# Tuning an antibody against a PadR domain

A tyrosine sits right beside a proline on one helix of our target, offering a flat ring for packing and a hydroxyl for hydrogen bonding. It belongs to a transcription regulator PadR N-terminal domain-containing protein from Actinomycetes. The binder is an antibody Fv, made of the variable domains of a heavy chain (HC) and a light chain (LC).

Target sequence: MRPAILALLVERPMHGYEMIQELDARTNGIWRPSPGSVYPTLQLLEDEGLIEVTAEGGRKSYQLTADGRPEAETAAQNPPWAQFGEDTMSQVQDFRDAAVGIMGALKQVGFSGTPEQRQKALEVLNETKRKLYAILADSE

Starting design: VH: QVQLQESGPGLVKPSQTLSLTCSFSGFSLTEPLLRVGWIRQPSGKGLEWLAYIDNKDYKDYNPSLKSRLTISKDTSKNQVSLKITSVTAADTAVYFCARMDYSNIDYWGQGTLVTVSS VL: DIQMTQSTSSLSASVGDRVTITCRASQRIADYLAWYQQKPGKAVKLLIYYASSLQSGVPSRFSGSGSGTDYTLTISSLQQEDFATYFCQQSLGDVLTFGQGTKLEIK

A model of the two together, with the target as the first chain:
């Protein structure tokens, strides 16, 4: 989170919610951080004197201080969102779509399923978990 | 001038779906960094945030209620809608539509009472 | 979730009094705190945002102070129209949360 915020602020001053929308847009929805991860990090960076509030009047905008600029420029040379290249983002999106689809099916079985259907779903989940761990455990 | 107005059924029977609509004027939900959403208050109790939707159709839900909530928007009509499924008496409350400008809830509707009763 | 606590649920005061309402967060909230006024039958009104900034159109007798976890709303000279319920609210966390409210009543 810290490198991402600093790298964004090299470009221009931003509001915290604006940073959330920028990371979402730059990663095509793969990485949309929560306010609970962004705002505490902004507080930490401000406490360290690396960023400062630039404006009042209903919106808080942040900018780099002189002390924060060296770390921010280093982060901007390899921004955390740069790893989401077009091919990588397609593969990540396919994986996420499959995971979301599984979660939706589980909710439907849990909400509308019979006891027998729920038991069968549990067996499928346990087998899937075993298979996924087997993939990670493949010998080198 | 910013205004928000809630529209709801007044009375809903248990197990039904509660549908609410917020009509607003003086701004558009095409503006960046704005959110419109719903907050409720049961009689004699505190305020509870339910959901927000932003200009990019990103939806935030209170996790305690997320499985029963659906928020949506119609940007061309300046409307935001909320549905709450499987209602019980615990869902009886005044429902407020509200605008969040960045981090601040700067405008609220007057609220609409919804009663869940057999 | 960040819990917001208003230790006083009801407060009695007279016109002209200086009134202080307090709010405590369960963790630091970096001044992402707002104060609201609620009157029966009326829209909730934003008074203070970012802990100490006065919303446009709100009388200057209202002020906010505090930092970290401890925040205060002050009404410097209470007026008849100020009898209402007051809520604090944080916007730092993923879940927006409100204090339980402090009802300000005529003594």
């Amino acid at each position: 989170m810290r490198p991402a915020i600093l790298a964004l602020l090299v470009e221009r001053p931003m509001h915290g919610y604006e940073m959330i929308q920028e990371l979402d847009a730059r990663t095509n929805g793969i990485w949309r951080p929560s306010p609970g991860s962004v705002y505490p990090t902004l507080q930490l960076l401000e406490d360290e004197g690396l960023i400062e509030v630039t404006a009042e009047g209903g919106r808080k905008s942040y900018q780099l201080t002189a002390d924060g600029r060296p770390e921010a420029e280093t982060a901007a040379q390899n921004p955390p969102w740069a790893q989401f290249g077009e091919d990588t983002m397609s593969q990540v999106q396919d994986f996420r779509d499959a995971a979301v689809g599984i979660m939706g099916a589980l909710k439907q079985v849990g909400f509308s399923g019979t006891p027998e259907q729920r038991q069968k779903a549990l067996e499928v989940l346990n087998e899937t978990k075993r298979k996924l761990y087997a993939i990670l455990a493949d010998s080198e | 001038q910013v205004q928000l107005q809630e529209s709801g059924p007044g009375l809903v029977k248990p197990s039904q779906t509660l549908s609410l609509t917020c009509s607003f004027s003086g701004f558009s939900l095409t503006e960046p960094l704005l959110r419109v959403g719903w907050i409720r208050q049961p009689s004699g109790k505190g305020l509870e945030w339910l959901a927000y939707i932003d200009n990019k159709d990103y939806k935030d839900y209170n996790p305690s209620l997320k499985s029963r909530l659906t928020i949506s928007k119609d940007t061309s009509k300046n409307q935001v809608s909320l549905k709450i499924t499987s209602v019980t008496a615990a869902d009886t409350a005044v429902y407020f539509c509200a605008r969040m400008d960045y981090s601040n809830i700067d405008y609220w509707g007057q609220g609409t009472l919804v009663t869940v009763s057999s | 979730d960040i819990q917001m606590t208003q230790s006083t649920s009801s407060l009695s005061a007279s016109v002209g009094d200086r009134v202080t309402i307090t709010c405590r967060a369960s963790q630091r909230i970096a001044d992402y705190l707002a104060w609201y006024q609620q009157k029966p039958g009326k829209a909730v009104k934003l008074l203070i945002y970012y802990a100490s900034s006065l919303q446009s159109g709100v009388p200057s007798r209202f002020s906010g102070s505090g930092s970290g976890t401890d925040y205060t709303l002050t009404i410097s000279s209470l007026q008849q129209e100020d009898f209402a319920t007051y809520f604090c609210q944080q916007s730092l966390g993923d879940v927006l949360t409100f204090g339980q409210g402090t009802k300000l009543e005529i003594k």

Every verdict on binding here rests on a computed assessment of predicted structures, with nothing measured. Residues are numbered sequentially along each chain, not by an antibody convention. Each variant adds a mutation to the best design so far, the incumbent, and is compared with it.

Variant 1. LC Y32→W probably impairs predicted binding to the target. The position lies in CDR-L1, where tryptophan supplies a larger ring system. Neither the starting design nor this variant can be placed reliably on the target, so no contacts explain the result.

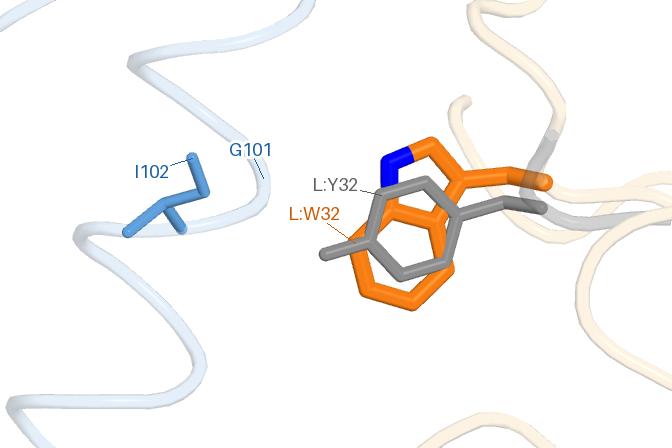
LC Y32→W with target G101 and I102, the old binder laid onto the new pose, showing the old side chain in gray, the new in orange and target residues in blue. Here and below, any dashes link polar atoms that lie close in one sampled model; a bond that most other predictions lack is treated as absent in the text.

Variant 2. With HC L33→N, the modelled binder appears to hold the target less tightly. A hydrophobic side chain in CDR-H1 becomes a polar amide. The binding geometry is uncertain before and after, so we cannot say what is lost.

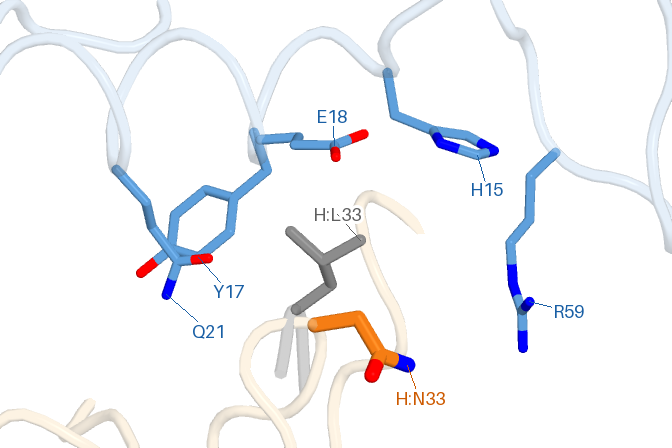
HC L33→N with target H15, Y17, E18, Q21 and R59.

Variant 3. Relative to the incumbent, HC Y102→W is predicted to bind worse. The mutation enlarges an aromatic residue in CDR-H3. Extra bulk may be unwelcome here, but there is still no dependable pose in which to check that.

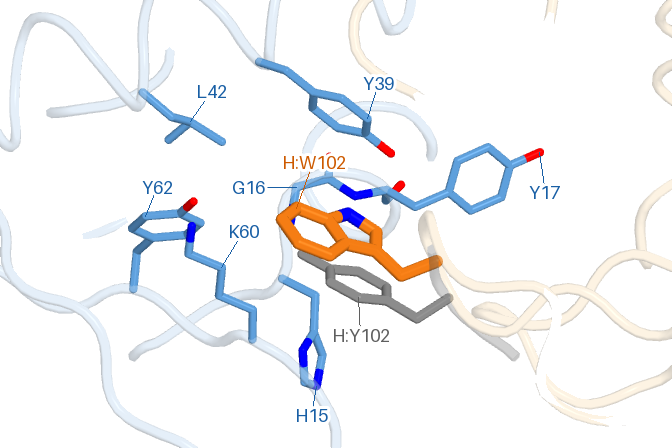
HC Y102→W with target residues including H15, Y17, Y39 and Y62.

Variant 4. When HC L33→H is introduced, the computed complex is weaker. Like asparagine, histidine makes this CDR-H1 position more polar and leaves the docking unresolved. The two results suggest a preference for a hydrophobic side chain, and the starting design remains the incumbent.

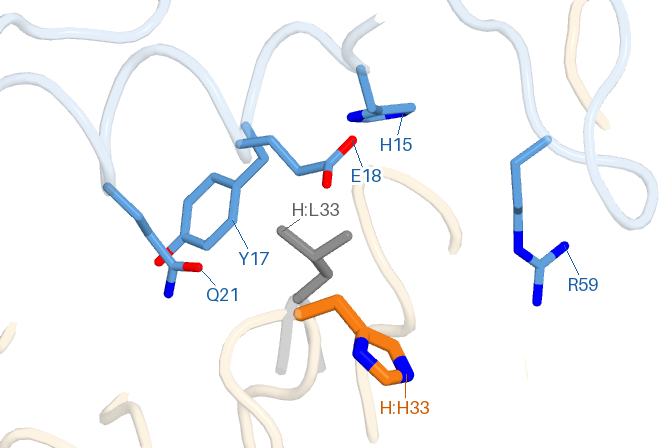
HC L33→H with target H15, Y17, E18, Q21 and R59.

Variant 5. If we introduce LC L92→F, we see far tighter predicted binding. The antibody now takes a well-defined position, with the new CDR-L3 phenylalanine resting against target Y39 and P40, the helical tyrosine and proline. Aromatic faces pair well with both kinds of ring, which plausibly gives phenylalanine a foothold that branched leucine lacks. This variant becomes the incumbent.

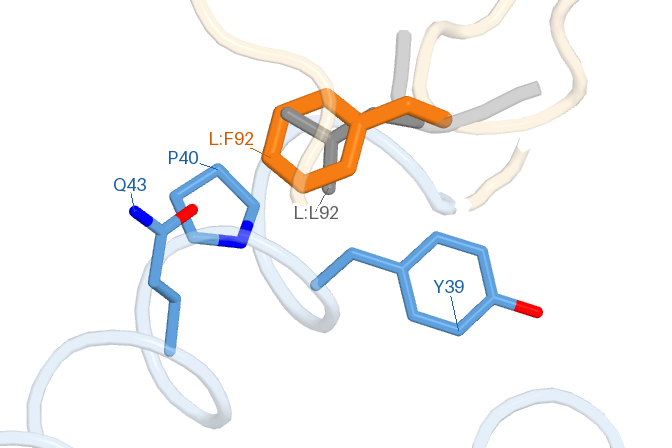
LC L92→F with target Y39, P40 and Q43.

Variant 6. Introduced into the incumbent, HC K56→D produces a loss in predicted binding. The CDR-H2 lysine only grazes target Q21, but the aspartate brings a negative charge close to target D24. Repulsion is the likely cost, and a new contact between LC R28 and target Q43 does not make up for it.

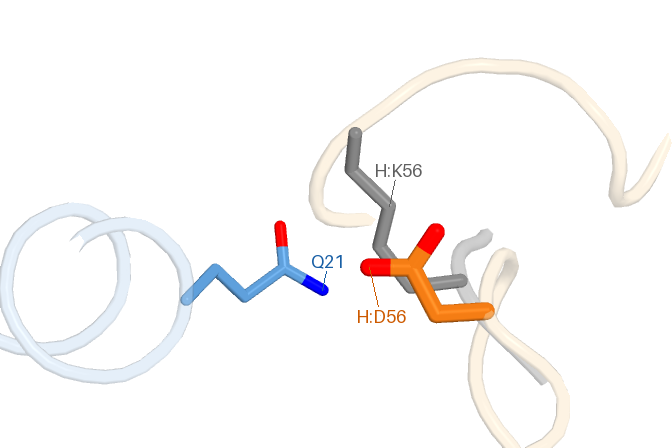
HC K56→D with target Q21.

Variant 7. HC D101→W is a probable impairment to modelled binding. This CDR-H3 aspartate forms a salt bridge with target R59, whereas tryptophan simply lies against the arginine. Although LC F92 also gains contact with target Q43, the charge pair seems to be worth more than the added packing.

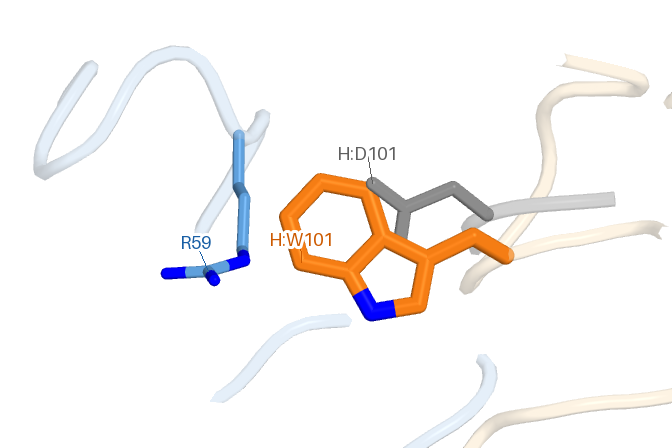
HC D101→W with target R59.

Variant 8. With LC Y50→R, the binder is predicted to grip the target far less tightly. The CDR-L2 tyrosine lies along target R59 and K60. Arginine keeps the K60 contact, touches target G58 and hydrogen bonds to its backbone, but lets go of R59. Trading a neutral ring for a positive charge beside these basic residues probably outweighs the new bond.

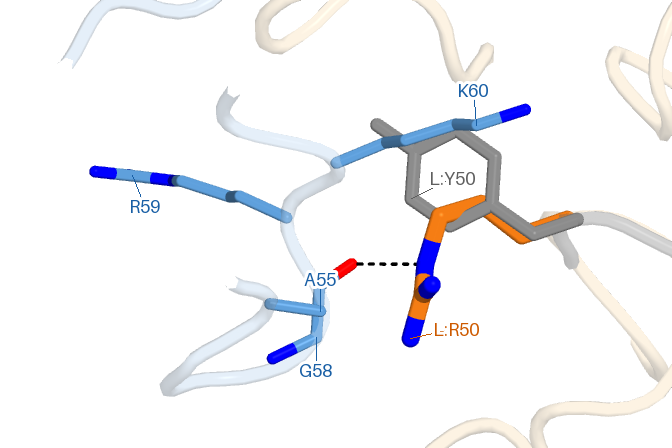
LC Y50→R with target A55, G58, R59 and K60.

Variant 9. Compared with the incumbent, HC L33→S is expected to bind worse. Leucine nestles against target Y17, E18 and Q21, while serine makes no lasting contact. HC D54 and N55 also lose their hydrogen bonds to target Q21, although the backbone of HC P32 picks one up and LC R28 meets target Q43. All three polar replacements fare worse than leucine, suggesting that hydrophobic coverage of this helix matters.

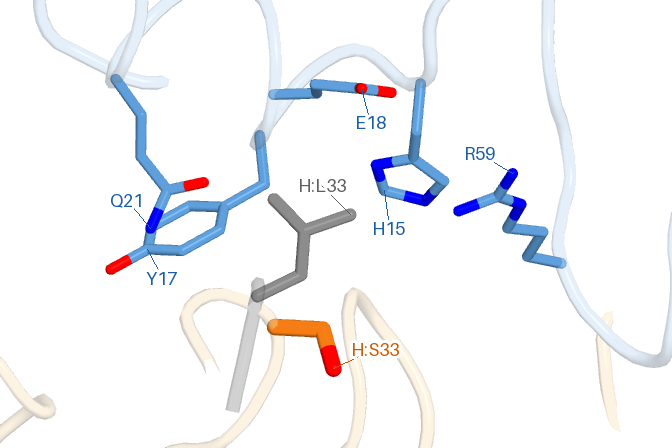
HC L33→S with target H15, Y17, E18, Q21 and R59.

Variant 10. When HC R35→V is introduced, the modelled complex is much weaker. Both CDR-H1 side chains touch target Y17, so the direct contacts do not explain the drop. Elsewhere, HC Y102 leaves target H15 for P35 and Y39, hinting that the long arginine helps keep CDR-H3 in position.

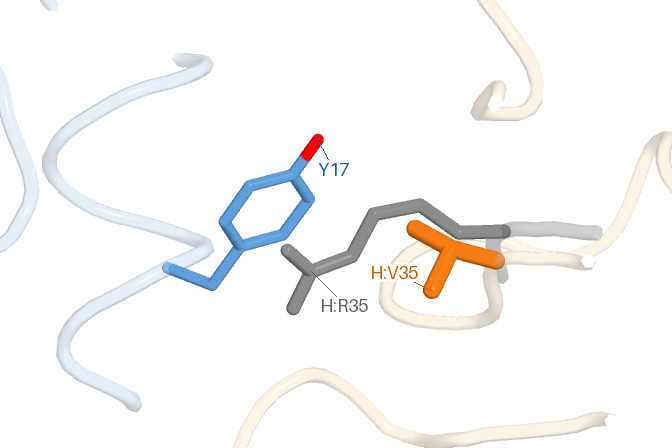
HC R35→V with target Y17.

Variant 11. If we introduce HC Y58→E, the prediction is much looser binding. The CDR-H2 tyrosine leans on target R32. Glutamate might seem a natural partner for that arginine, yet the variant no longer docks in a reliable way. The broad ring probably offers support that an opposite charge cannot replace.

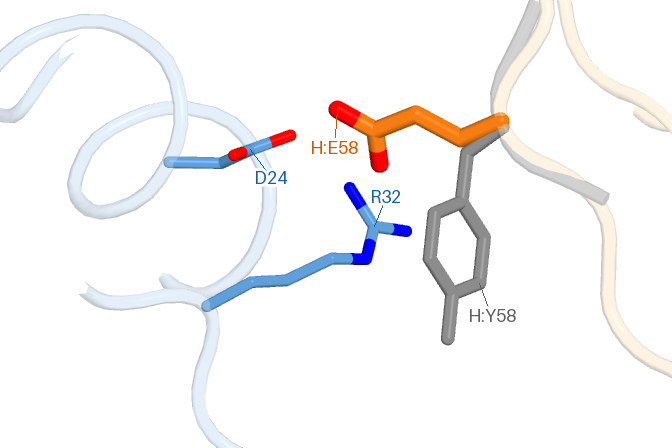
HC Y58→E with target D24 and R32, the variant laid onto the earlier design's pose.

Variant 12. Placed in the incumbent, HC Y58→R produces a large loss in computed binding. Again the ring that meets target R32 is gone, and again the pose becomes uncertain. Since both charges fare badly, the simplest inference is that the tyrosine itself matters, perhaps through a cation–π interaction.

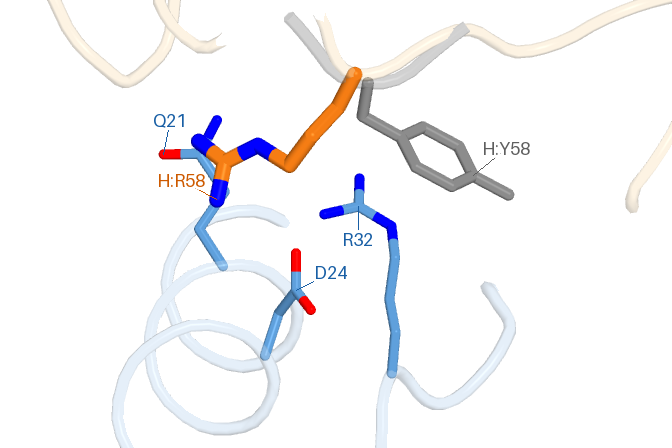
HC Y58→R with target Q21, D24 and R32, the variant laid onto the earlier design's pose.

Variant 13. HC Y102→H is a probable improvement in predicted binding. Histidine sits against target H15 and R59 just as tyrosine does, and LC Y50 gains contact with target G58. The smaller ring may let the surrounding loops settle closer, which also fits tryptophan's poorer showing in the starting design. The mutation joins LC L92→F in the incumbent.

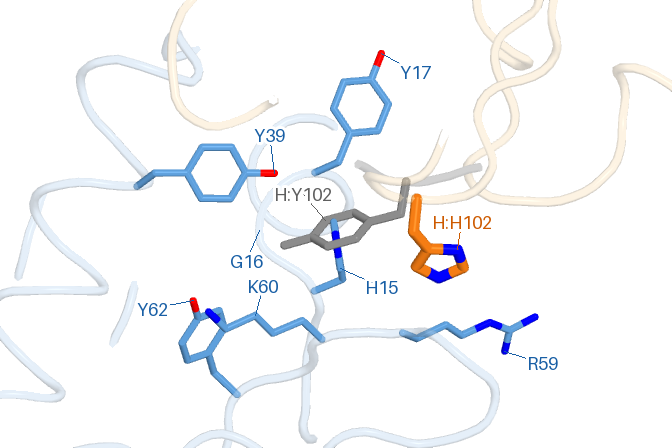
HC Y102→H with target residues including H15, Y17, Y39 and R59.

Variant 14. With HC S103→D, the modelled binder appears to hold the target more tightly. The CDR-H3 serine hydrogen bonds to target H15. Aspartate keeps that link and adds both a hydrogen bond and packing with target Y39, while HC L33 now reaches target H15. The longer, forked carboxylate seems suited to bridging the target's loop and helix. This mutation is carried forward too.

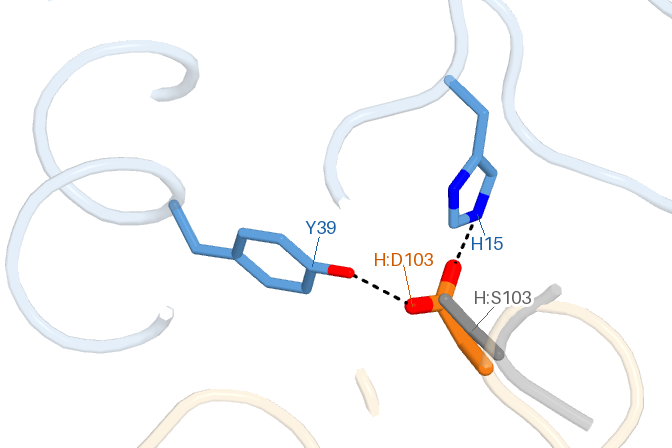
HC S103→D with target H15 and Y39.

Variant 15. Relative to the incumbent, LC G93→F is predicted to bind about the same. The CDR-L3 glycine just brushes target P35, and phenylalanine makes similarly faint contact with target P40. The ring apparently finds little surface to cover, so glycine stays.

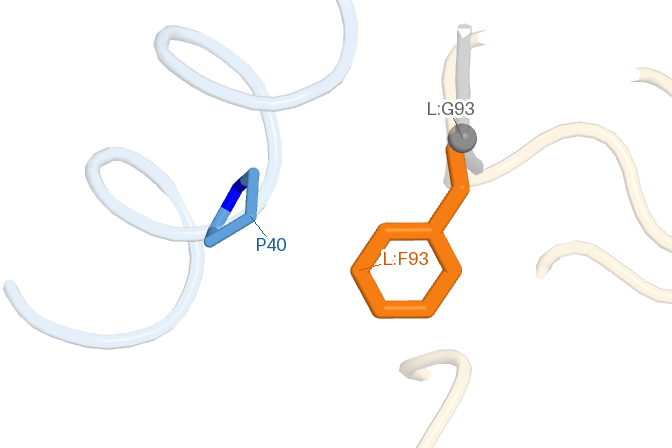
LC G93→F with target P40.

Variant 16. When LC D31→E is introduced, the computed strength of the complex is essentially no different. The CDR-L1 aspartate only skims target K60, and the longer glutamate finds no consistent partner. An opposite charge nearby does not guarantee a salt bridge, and the incumbent is unchanged.

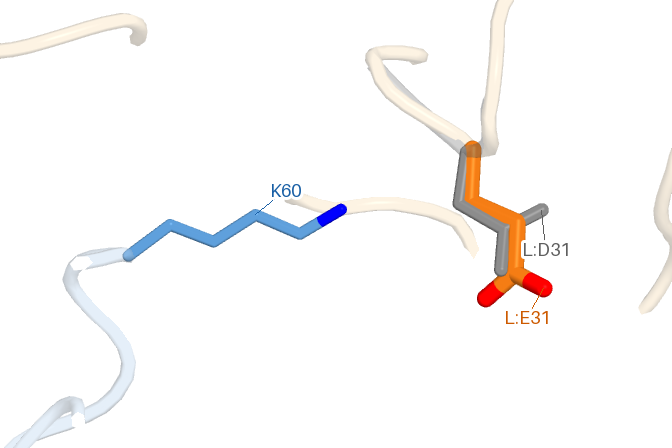
LC D31→E with target K60.

The best design overall is variant 14, carrying LC L92→F / HC Y102→H / HC S103→D. It has a confidently modelled interface and is predicted to bind far better than the start.

Final design: VH: QVQLQESGPGLVKPSQTLSLTCSFSGFSLTEPLLRVGWIRQPSGKGLEWLAYIDNKDYKDYNPSLKSRLTISKDTSKNQVSLKITSVTAADTAVYFCARMDHDNIDYWGQGTLVTVSS VL: DIQMTQSTSSLSASVGDRVTITCRASQRIADYLAWYQQKPGKAVKLLIYYASSLQSGVPSRFSGSGSGTDYTLTISSLQQEDFATYFCQQSFGDVLTFGQGTKLEIK

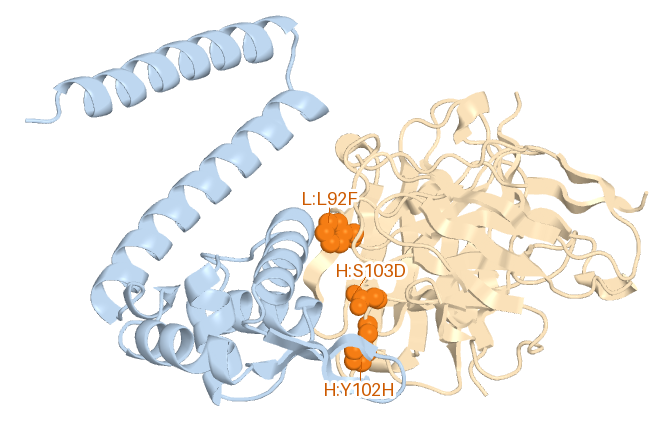
The whole final complex, with the target in pale blue, the binder in pale orange and side chains that differ from the start as orange spheres.

So what does this target want? The predictions favor aromatic rings at three places: LC F92 against target Y39 and P40, HC Y58 against target R32, and LC Y50 along target G58, R59 and K60. In CDR-H3 they favor a compact ring between two acids, with HC D101 pairing with target R59, HC H102 touching target H15 and hydrogen bonding to R59, and HC D103 linking target H15 and Y39. Around target Y17, they prefer hydrophobic HC L33 and the long side chain of HC R35.

Other modelled contacts round out the interface, though no variant tests them directly. HC D54 forms a salt bridge with target R32 and joins HC N55 in hydrogen bonding to target Q21, while LC D94 bonds to target S34 and the backbone of G36.

The predictions argue against placing an acid near target D24 or a base beside target R59 and K60. They also disfavor swapping the interface tyrosines for charged residues, making HC 33 polar, shortening HC 35 to valine, or putting tryptophan at HC 101 or, in the starting design, at HC 102 or LC 32. At the fringe positions LC 31 and LC 93, the larger side chains tried bring no expected benefit.